Q: How does a small protein grip a surface where greasy side chains sit right beside positive charges? The site's helices offer Phe6, Ile12, Leu19, Leu90 and Ile94, but also Lys20, Arg27 and Lys93. A binder has to cover the first group without stranding the second. The target is an ArsR-family transcriptional regulator from Spirochaetales, and the binder is a 78-residue minibinder.

Target sequence: MDMGTFCSDPLIDEYSKKLKVCGHPVRLKLLCAISKQDDTCVTNLWNCLGESQPVISQHLAVLKESGIVDCTVQKNKRIYSIADDFIRDLVAKIVDEKRSP

Starting binder: SSSMSLEEVLEALAKAIKGMSPEQQKQVIQAFYYFLRQAGLESFAKLLAKAAGVEDFEEWAKITEETFEKIFEEEEEQ

The predicted pose of the binder on its target:
């Protein structure tokens, strides 16, 4: 990762804002769940988290509006993925570290 | 790409932000710290704070957590 380019312009301010958004406990759980599975549908997210469907939908909307996740429709299901390359890599490293002894 | 370890990424970040204003540095480090703490990666969160030169870590960490909890509480009240 080229940290010099990452930190030399408005891009760093953008990623600081994205990380603040990702730091909400519910949104972090969503990102980790999405990172563990390809083609994560919203129904699986509802079943995995202890939050109501309206709350889950609200947090996914915030993540999408911030450019962190994308949503597509496949076979009448909403499928979520992490759209931001930096956030995707960071979340993946976090998931790996929690699994590693 | 993803060749760097998480530790290497955090140390590189701490070095790269040193040219920013103190307020910008504070905001970046707090965001990364809080994110790692919420992920249960306390040792990495402490590594970041240490690499960034945070003094009085215990008080700084409490203030950081309270700041984000307040931000999210206000978000939910809207």
């Amino acid at each position: 990762m080229d940290m010099g380019t990452f930190c030399s312009d408005p891009l760093i301010d953008e990623y600081s804002k994205k990380l603040k958004v990702c730091g909400h406990p519910v949104r972090l759980k969503l990102l980790c769940a999405i990172s563990k599975q390809d083609d994560t549908c919203v129904t699986n997210l509802w079943n995995c988290l202890g939050e109501s469907q309206p709350v889950i939908s609200q947090h996914l909307a915030v993540l999408k509006e911030s450019g962190i996740v994308d949503c597509t429709v496949q076979k009448n299901k909403r499928i979520y993925s992490i759209a931001d390359d930096f956030i995707r890599d960071l979340v993946a490293k976090i998931v790996d570290e929690k699994r590693s002894p | 790409s993803s060749s760097m370890s998480l530790e290497e990424v955090l140390e590189a970040l701490a070095k790269a932000i040193k040219g920013m204003s103190p307020e910008q540095q504070k905001q970046v480090i707090q965001a990364f710290y809080y994110f790692l703490r919420q992920a249960g990666l306390e040792s990495f969160a402490k590594l970041l704070a240490k690499a960034a030169g945070v003094e009085d870590f215990e008080e700084w960490a409490k203030i950081t957590e309270e700041t984000f909890e307040k931000i999210f509480e206000e978000e939910e009240e809207q």

A: ArsR-family proteins are typically small DNA-binding repressors. One caution first: the structures here are modelled, and the effects on binding, however plausible, are predictions that nobody has measured.

Q: Start with Ala31→Pro, in the binder's helix 2. How does it change binding?

A: Ala31 only grazes the target's Ser16, Leu19 and Lys20. The mutation is predicted to boost binding by a large margin, so Pro31 joins the running best. Yet Pro31 itself merely grazes Ser16 and Leu19. The pose shifts around it: Met4 and Val9 now reach Tyr15, and Leu6 reaches Leu90, while Met4's backbone hydrogen bond to Lys93 is lost. The contacts at position 31 alone don't explain the gain.

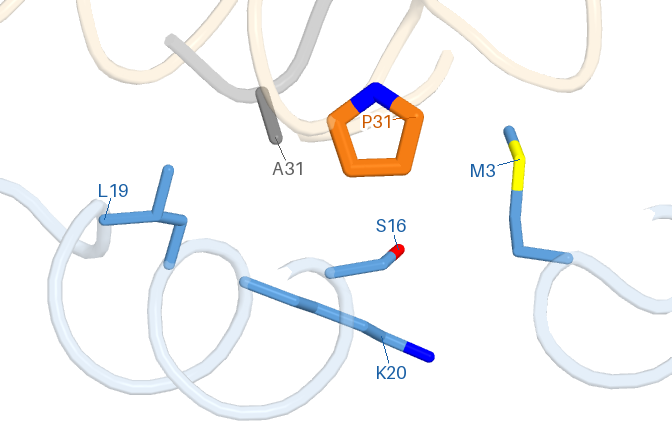
Ala31→Pro in close-up, with the old side chain gray, the new one orange and target residues Met3, Ser16, Leu19 and Lys20 blue. In every panel, a dashed line is a polar contact in that particular model; the discussion ignores those that don't recur across predictions.

Q: Next, Val28→Phe/Phe72→Tyr, in helices 2 and 4. How does the pair alter the interaction?

A: In the running best, Val28 rests on the target's Phe6 and Cys7, and Phe72 on Gly23, His24 and Pro25. The interaction is predicted to be greatly diminished, so neither mutation is kept. Phe28 moves to Ile12 and Ser16. Tyr72 keeps its old contacts and adds side-chain hydrogen bonds to the backbones of Lys20 and His24. The pose shifts too, and Leu6 loses Leu90. With two mutations together, the blame can't be assigned.

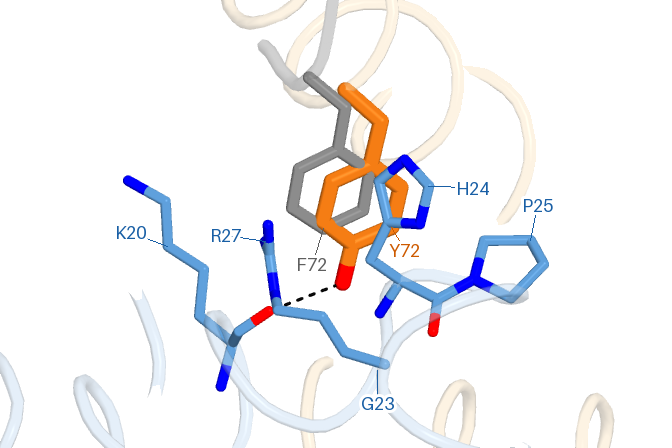
Phe72→Tyr in close-up, with target residues Lys20, Gly23, His24, Pro25 and Arg27.

Q: Now Phe72→Tyr comes with Glu76→Asp, one turn further along helix 4. Does the binder bind better?

A: Phe72 still covers Gly23, His24 and Pro25, while Glu76 only skims His24 and His59. Yes, predicted binding goes up, and both mutations enter the running best. Tyr72 keeps its ring contacts and its side chain hydrogen-bonds to the backbone of Lys20. Asp76 hydrogen-bonds to His24 and rests against it. The likely reason is added polar bonding at no cost in aromatic contact, though the two share the credit.

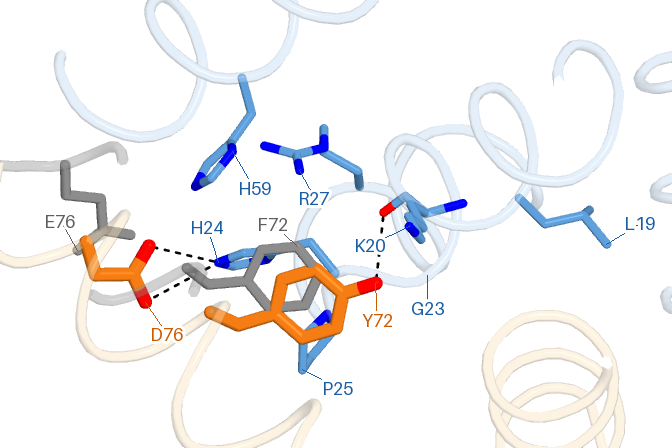
Phe72→Tyr/Glu76→Asp in close-up, with target residues including Lys20, Gly23, His24, Pro25 and His59.

Q: With lysines nearby, try an acid: Leu6→Glu in helix 1. Might this variant bind more poorly?

A: Leu6 sits against the target's Leu90. Yes, much poorer binding is expected, and the running best stands. Glu6 does lie against Lys93, but the binder's Glu7 loses its salt bridge with that same lysine. Probably a charged group is a poor replacement for a greasy one here, even with a lysine in reach.

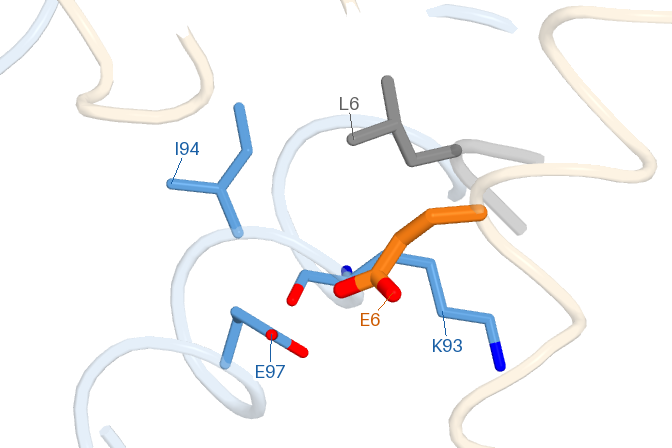
Leu6→Glu in close-up, the old binder laid onto the new pose, with target residues Lys93, Ile94 and Glu97.

Q: What about Met20→Phe, in the loop between helices 1 and 2? Does the binder hold on any differently?

A: Met20 has no steady contact with the target. The variant is predicted to lose some hold, so Met20 stays. That happens even though Phe20 reaches Phe6 and Ile12. The pose shifts, and contacts from Met4 to Tyr15 and Leu6 to Leu90 disappear. The new aromatic contact may simply not repay what the shift costs.

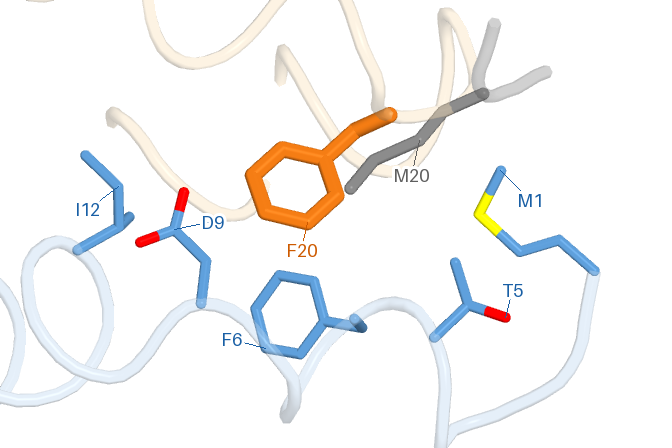
Met20→Phe in close-up, with target residues Met1, Thr5, Phe6, Asp9 and Ile12.

Q: Leu13→Met/Val28→Phe pairs helix 1 with helix 2. Is the interaction likely to be reinforced?

A: Leu13 packs against the target's Ile12, which Val28 only brushes. No, the interaction is likely undermined, and the running best is unchanged. Met13 turns to Met3 and Phe86, and Phe28 settles on Phe6 and Ile12. The pose shifts again, with Leu6 leaving Leu90. Bulk at position 28 finds greasy partners, but that isn't enough in this setting.

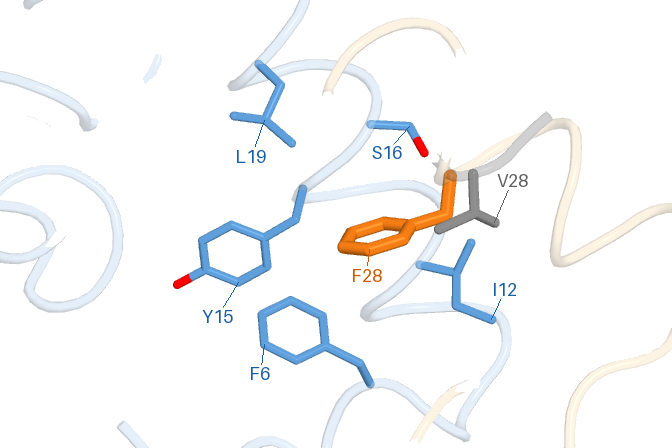
Val28→Phe in close-up, the old binder laid onto the new pose, with target residues including Phe6, Ile12, Ser16 and Leu19.

Q: And Val28→Phe/Gln38→Val, both in helix 2? How does that change binding?

A: Val28 brushes Ile12, and Gln38 brushes Leu28 of the target. The pair is predicted to erode binding severely, so it is dropped. Phe28 packs on Ile12, while Val38 makes only glancing contact with Gly23 and Leu28. Met4 and Val9 both lose Tyr15. Local contacts don't account for so large a drop.

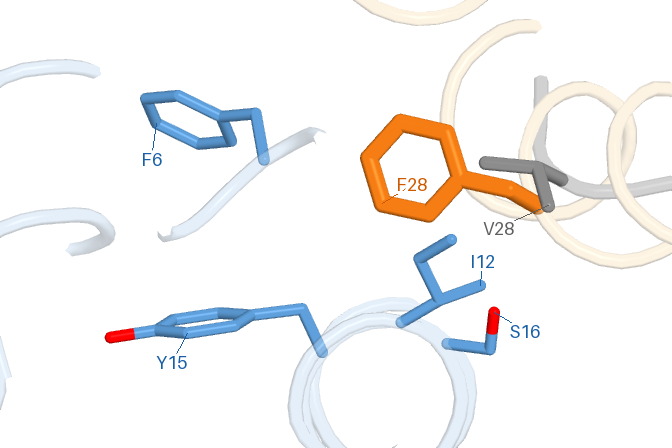
Val28→Phe in close-up, the old binder laid onto the new pose, with target residues Phe6, Ile12, Tyr15 and Ser16.

Q: Take Ala39→Asp/Glu75→Ala, at the end of helix 2 and in helix 4. How is the interaction altered?

A: Ala39 nestles against the target's Ile94, and Glu75 forms a salt bridge with Arg27. The interaction is predicted to be greatly diminished; the running best stays. The model doesn't settle on a reliable pose, so there are no new contacts to read. A plausible reason is that one mutation puts charge beside a greasy residue while the other removes Arg27's ionic partner, but their effects can't be separated.

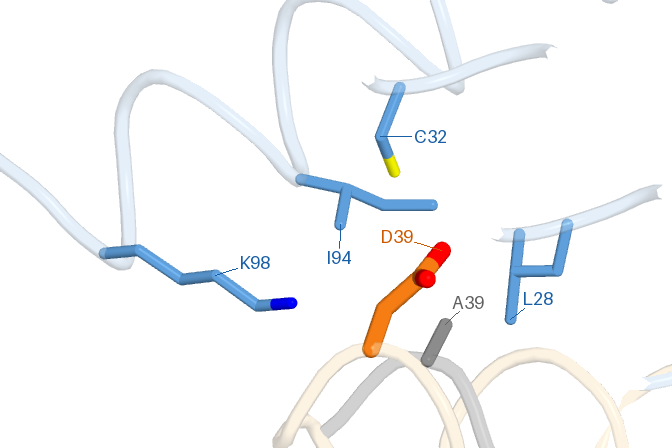
Ala39→Asp in close-up, the variant laid onto the earlier design's pose, with target residues Leu28, Cys32, Ile94 and Lys98.

Q: Here's a tiny one: Gly19→Ser, in the loop before helix 2. Does it make the binder bind better?

A: Gly19 has no steady contact with the target. No, it is predicted to bind far worse, and Gly19 remains. Ser19 touches nothing steadily either. Elsewhere, Leu6 loses Leu90 and Glu7 loses Lys93, but why a loop mutation should do this isn't clear from the contacts.

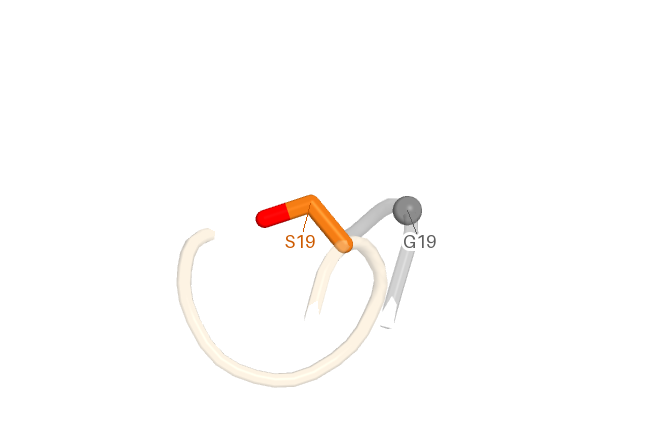
Gly19→Ser in close-up, the old binder laid onto the new pose, with no target residue close enough to be drawn.

Q: Now a triple: Leu13→Met/Val28→Phe/Gln38→Val. Might it bind more poorly?

A: Leu13 packs on Ile12, Val28 brushes the same residue, and Gln38 skims Leu28. Yes, much poorer binding is expected, and none of the three is kept. Met13 now only brushes Ile12, Phe28 packs on it, and Val38 still just skims Leu28. Perhaps Phe28's gain is offset by Met13's weaker contact, but the three can't be told apart.

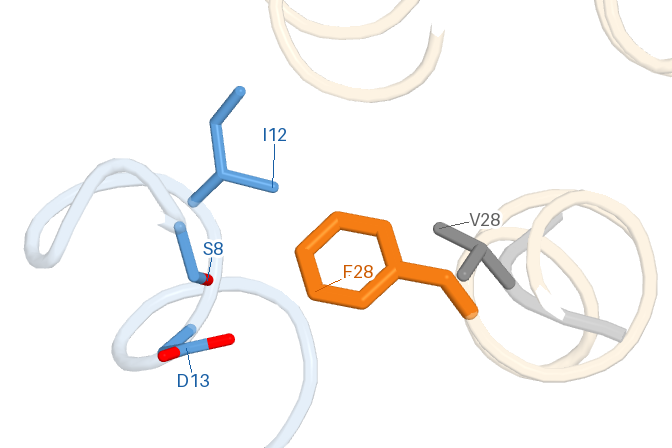
Val28→Phe in close-up, with target residues Ser8, Ile12 and Asp13.

Q: Go bigger: Pro31→Gln/Ala39→Trp/Leu41→Phe, from helix 2 into the next loop. Does the binder hold on differently?

A: Pro31 rests on the target's Lys20, Ala39 on Ile94, and Leu41 lightly touches Leu90, Ile94 and Glu97. The variant is predicted to lose its hold badly, so the running best carries on. No trustworthy pose emerges. Trp39 and Phe41 may be too large for the space beside Ile94, though Gln31 could equally contribute.

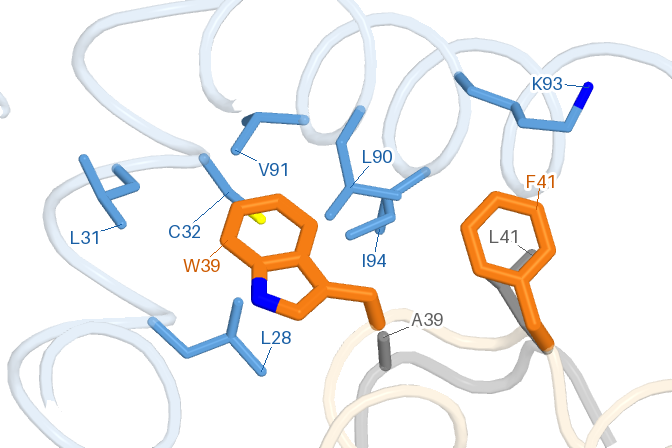
Ala39→Trp/Leu41→Phe in close-up, the variant laid onto the earlier design's pose, with target residues including Leu28, Leu90, Lys93 and Ile94.

Q: Leu6→Arg/Asp76→Tyr changes both ends of the interface. Is the interaction likely to be reinforced?

A: Leu6 covers Leu90, and Asp76 hydrogen-bonds to His24. No, it is likely to be strongly undermined; both original residues stay. Arg6 finds no steady partner, and Tyr76 only grazes Val55 and His59. The loss of a greasy contact and a polar one fits the result, without showing which matters more.

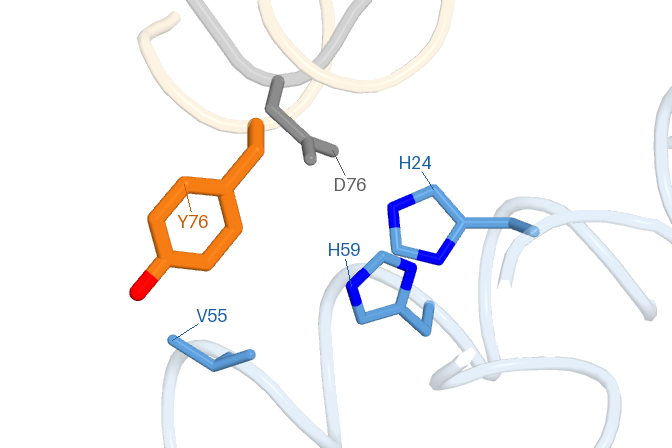
Asp76→Tyr in close-up, with target residues His24, Val55 and His59.

Q: Glu11→Ile, in helix 1: how does it change binding?

A: Glu11 makes no steady contact with the target. The mutation is predicted to erode binding heavily, and Glu11 is retained. Ile11 makes no steady contact either, so the interface offers no explanation.

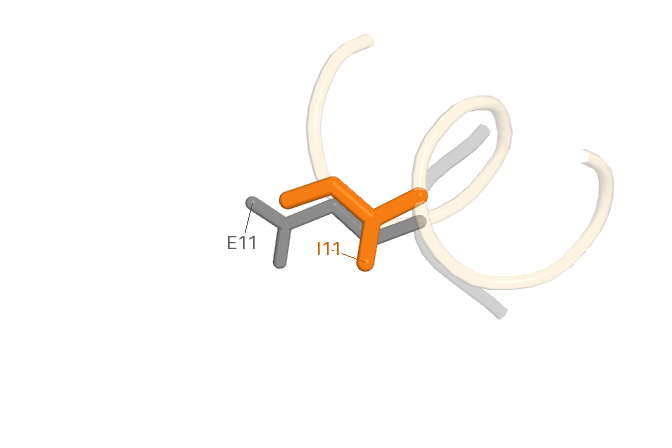
Glu11→Ile in close-up, with no target residue close enough to be drawn.

Q: How does Ala16→Met/Glu75→Gln alter the interaction?

A: Ala16 packs on the target's Ile12, and Glu75 forms its salt bridge with Arg27. The interaction is predicted to be greatly diminished, so the running best holds. Met16 still packs on Ile12, while Gln75 keeps only a hydrogen bond to Arg27. Losing the negative charge opposite an arginine is a likely factor, but Met16 came along too.

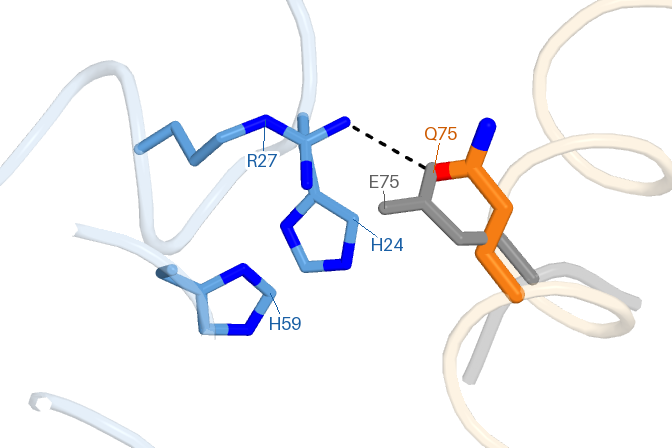
Glu75→Gln in close-up, with target residues His24, Arg27 and His59.

Q: Ala39→Gly/Tyr72→Glu, in helices 2 and 4: does it bind better?

A: Ala39 packs on Ile94. Tyr72 covers Gly23, His24 and Pro25, and its side chain bonds to Lys20's backbone. No, predicted binding is far worse, and neither mutation is kept. The pose is unreliable, so new contacts can't be read. Glu72 lacks the aromatic ring, which may hurt, but Gly39 is a second suspect.

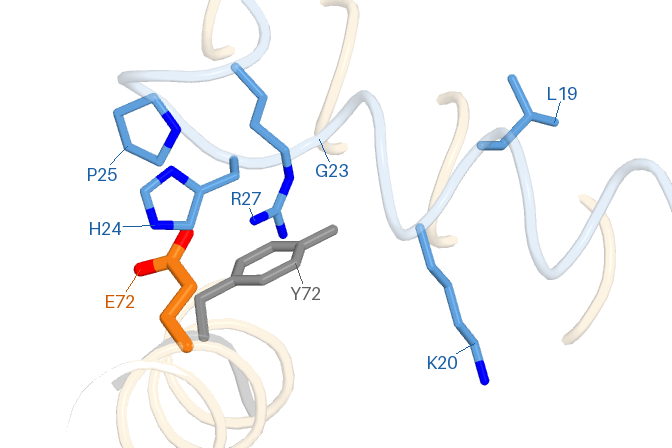
Tyr72→Glu in close-up, with target residues including Lys20, Gly23, His24, Pro25 and Arg27.

Q: Might Val9→Ile/Tyr72→Leu bind more poorly?

A: Val9, in helix 1, touches Tyr15 and Phe86; Tyr72 has the contacts just described. Yes, much poorer binding is expected, and the running best stays put. Ile9 moves to Lys93, and Leu72 keeps only His24. Leucine is greasy but has neither ring nor hydroxyl, a probable part of the loss.

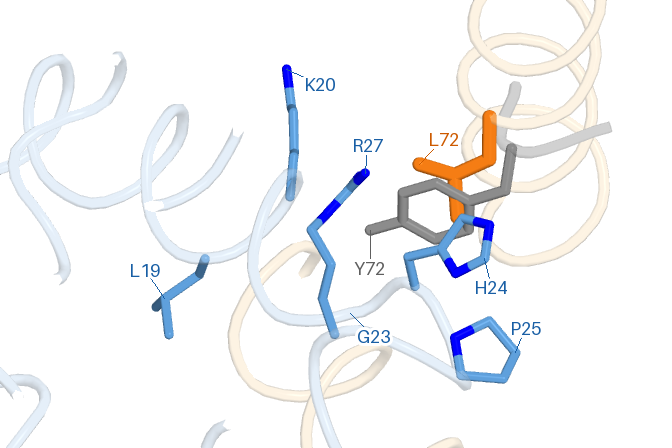
Tyr72→Leu in close-up, with target residues including Lys20, Gly23, His24 and Pro25.

Q: Pro31→Gln now stands alone. Does the binder hold on any differently?

A: Pro31 packs on Lys20. Yes, the variant is predicted to lose much of its hold, so proline stays. Oddly, Gln31 touches more: Ser16, Leu19 and Lys20. Since the pose shifts and Leu6 leaves Leu90, extra contact at one position evidently doesn't guarantee a better interface.

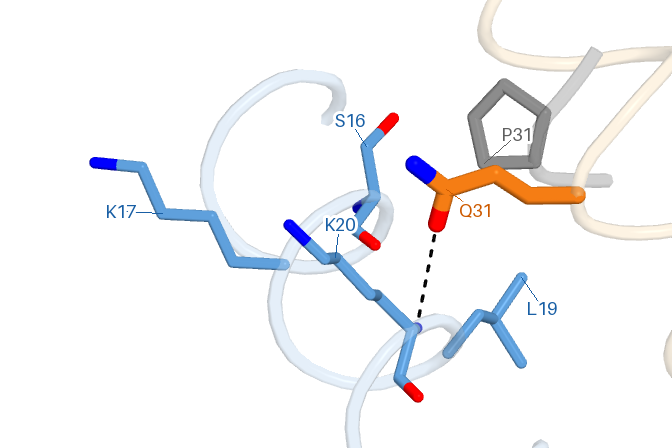
Pro31→Gln in close-up, with target residues Ser16, Lys17, Leu19 and Lys20.

Q: Met20→Phe/Val28→Phe/Phe35→Met combines the loop with two helix 2 positions. Is the interaction likely to be reinforced?

A: Met20 has no steady contact, Val28 brushes Ile12, and Phe35 spans Leu19, Cys22, Leu28, Leu90 and Ile94. Yes, it is likely reinforced, and all three enter the running best. Phe20 now meets Phe6, Cys7, Ser8, Asp9 and Ile12. Phe28 packs on Ile12 and Leu19, and its backbone hydrogen-bonds to Ser16. Met35 gives up Ile94 but gains Gly23. The two rings probably cover more greasy surface together, though the credit belongs to the trio.

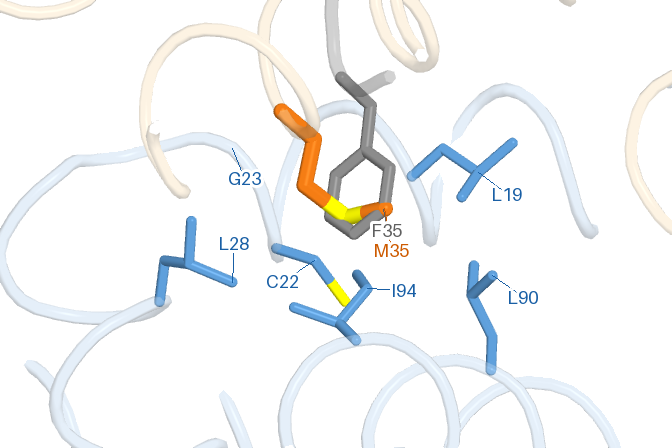
Phe35→Met in close-up, with target residues Leu19, Cys22, Gly23, Leu28, Leu90 and Ile94.

Q: Then Phe28→Tyr/Asp76→Ser. How does this change binding?

A: Phe28 has the contacts just named, and Asp76 hydrogen-bonds to His24. The pair is predicted to erode binding severely, so the running best is unchanged. Tyr28 keeps Ile12 but loses Leu19 and the backbone bond to Ser16; Ser76 has no steady contact. A lost acid beside His24 is a plausible contributor, but the mutations aren't separated.

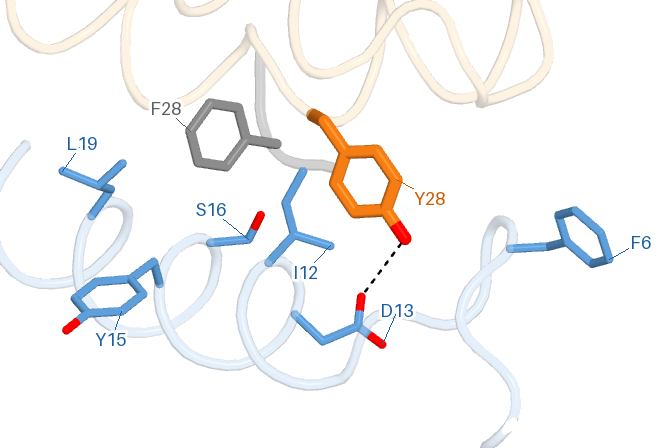
Phe28→Tyr in close-up, with target residues including Phe6, Ile12, Ser16 and Leu19.

Q: Which design finishes on top?

A: The one carrying Met20→Phe, Val28→Phe, Ala31→Pro, Phe35→Met, Phe72→Tyr and Glu76→Asp. It is predicted to bind far better than the start, with a confidently modelled interface.

Final binder: SSSMSLEEVLEALAKAIKGFSPEQQKQFIQPFYYMLRQAGLESFAKLLAKAAGVEDFEEWAKITEETFEKIYEEEDEQ

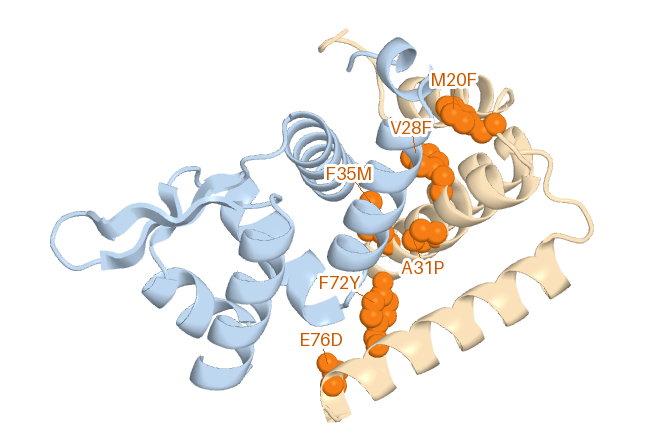
The whole final complex, target pale blue and binder pale orange, with side chains that differ from the start shown as orange spheres.

Q: So what does this target want from a binder?

A: The predictions favor a greasy core with polar contacts at its edge. Phe20 and Phe28 cover the stretch from Phe6 to Leu19, but as partners alongside Met35: Phe20 alone, and Phe28 in other combinations, fared worse. Met35 spans Leu19 to Leu90. Position 6 favors leucine; glutamate alone fails, and arginine fails in company.

In helix 4, position 72 favors tyrosine, whose ring covers Gly23 and His24 while its side chain bonds to Lys20's backbone. Asp76 suits His24, and Glu75 suits Arg27, though replacements at both were tested only alongside other mutations. Pro31 has the cleanest support: it gains when introduced and loses when replaced by glutamine, for reasons the contacts don't reveal.

It seems wise to avoid disturbing Ala39, since aspartate, tryptophan and glycine all appear in failed combinations. Gly19 and Glu11 also deserve caution: each single mutation there is predicted to be costly, even without touching the target. Above all, count a new contact as a gain only if the rest of the interface holds up with it.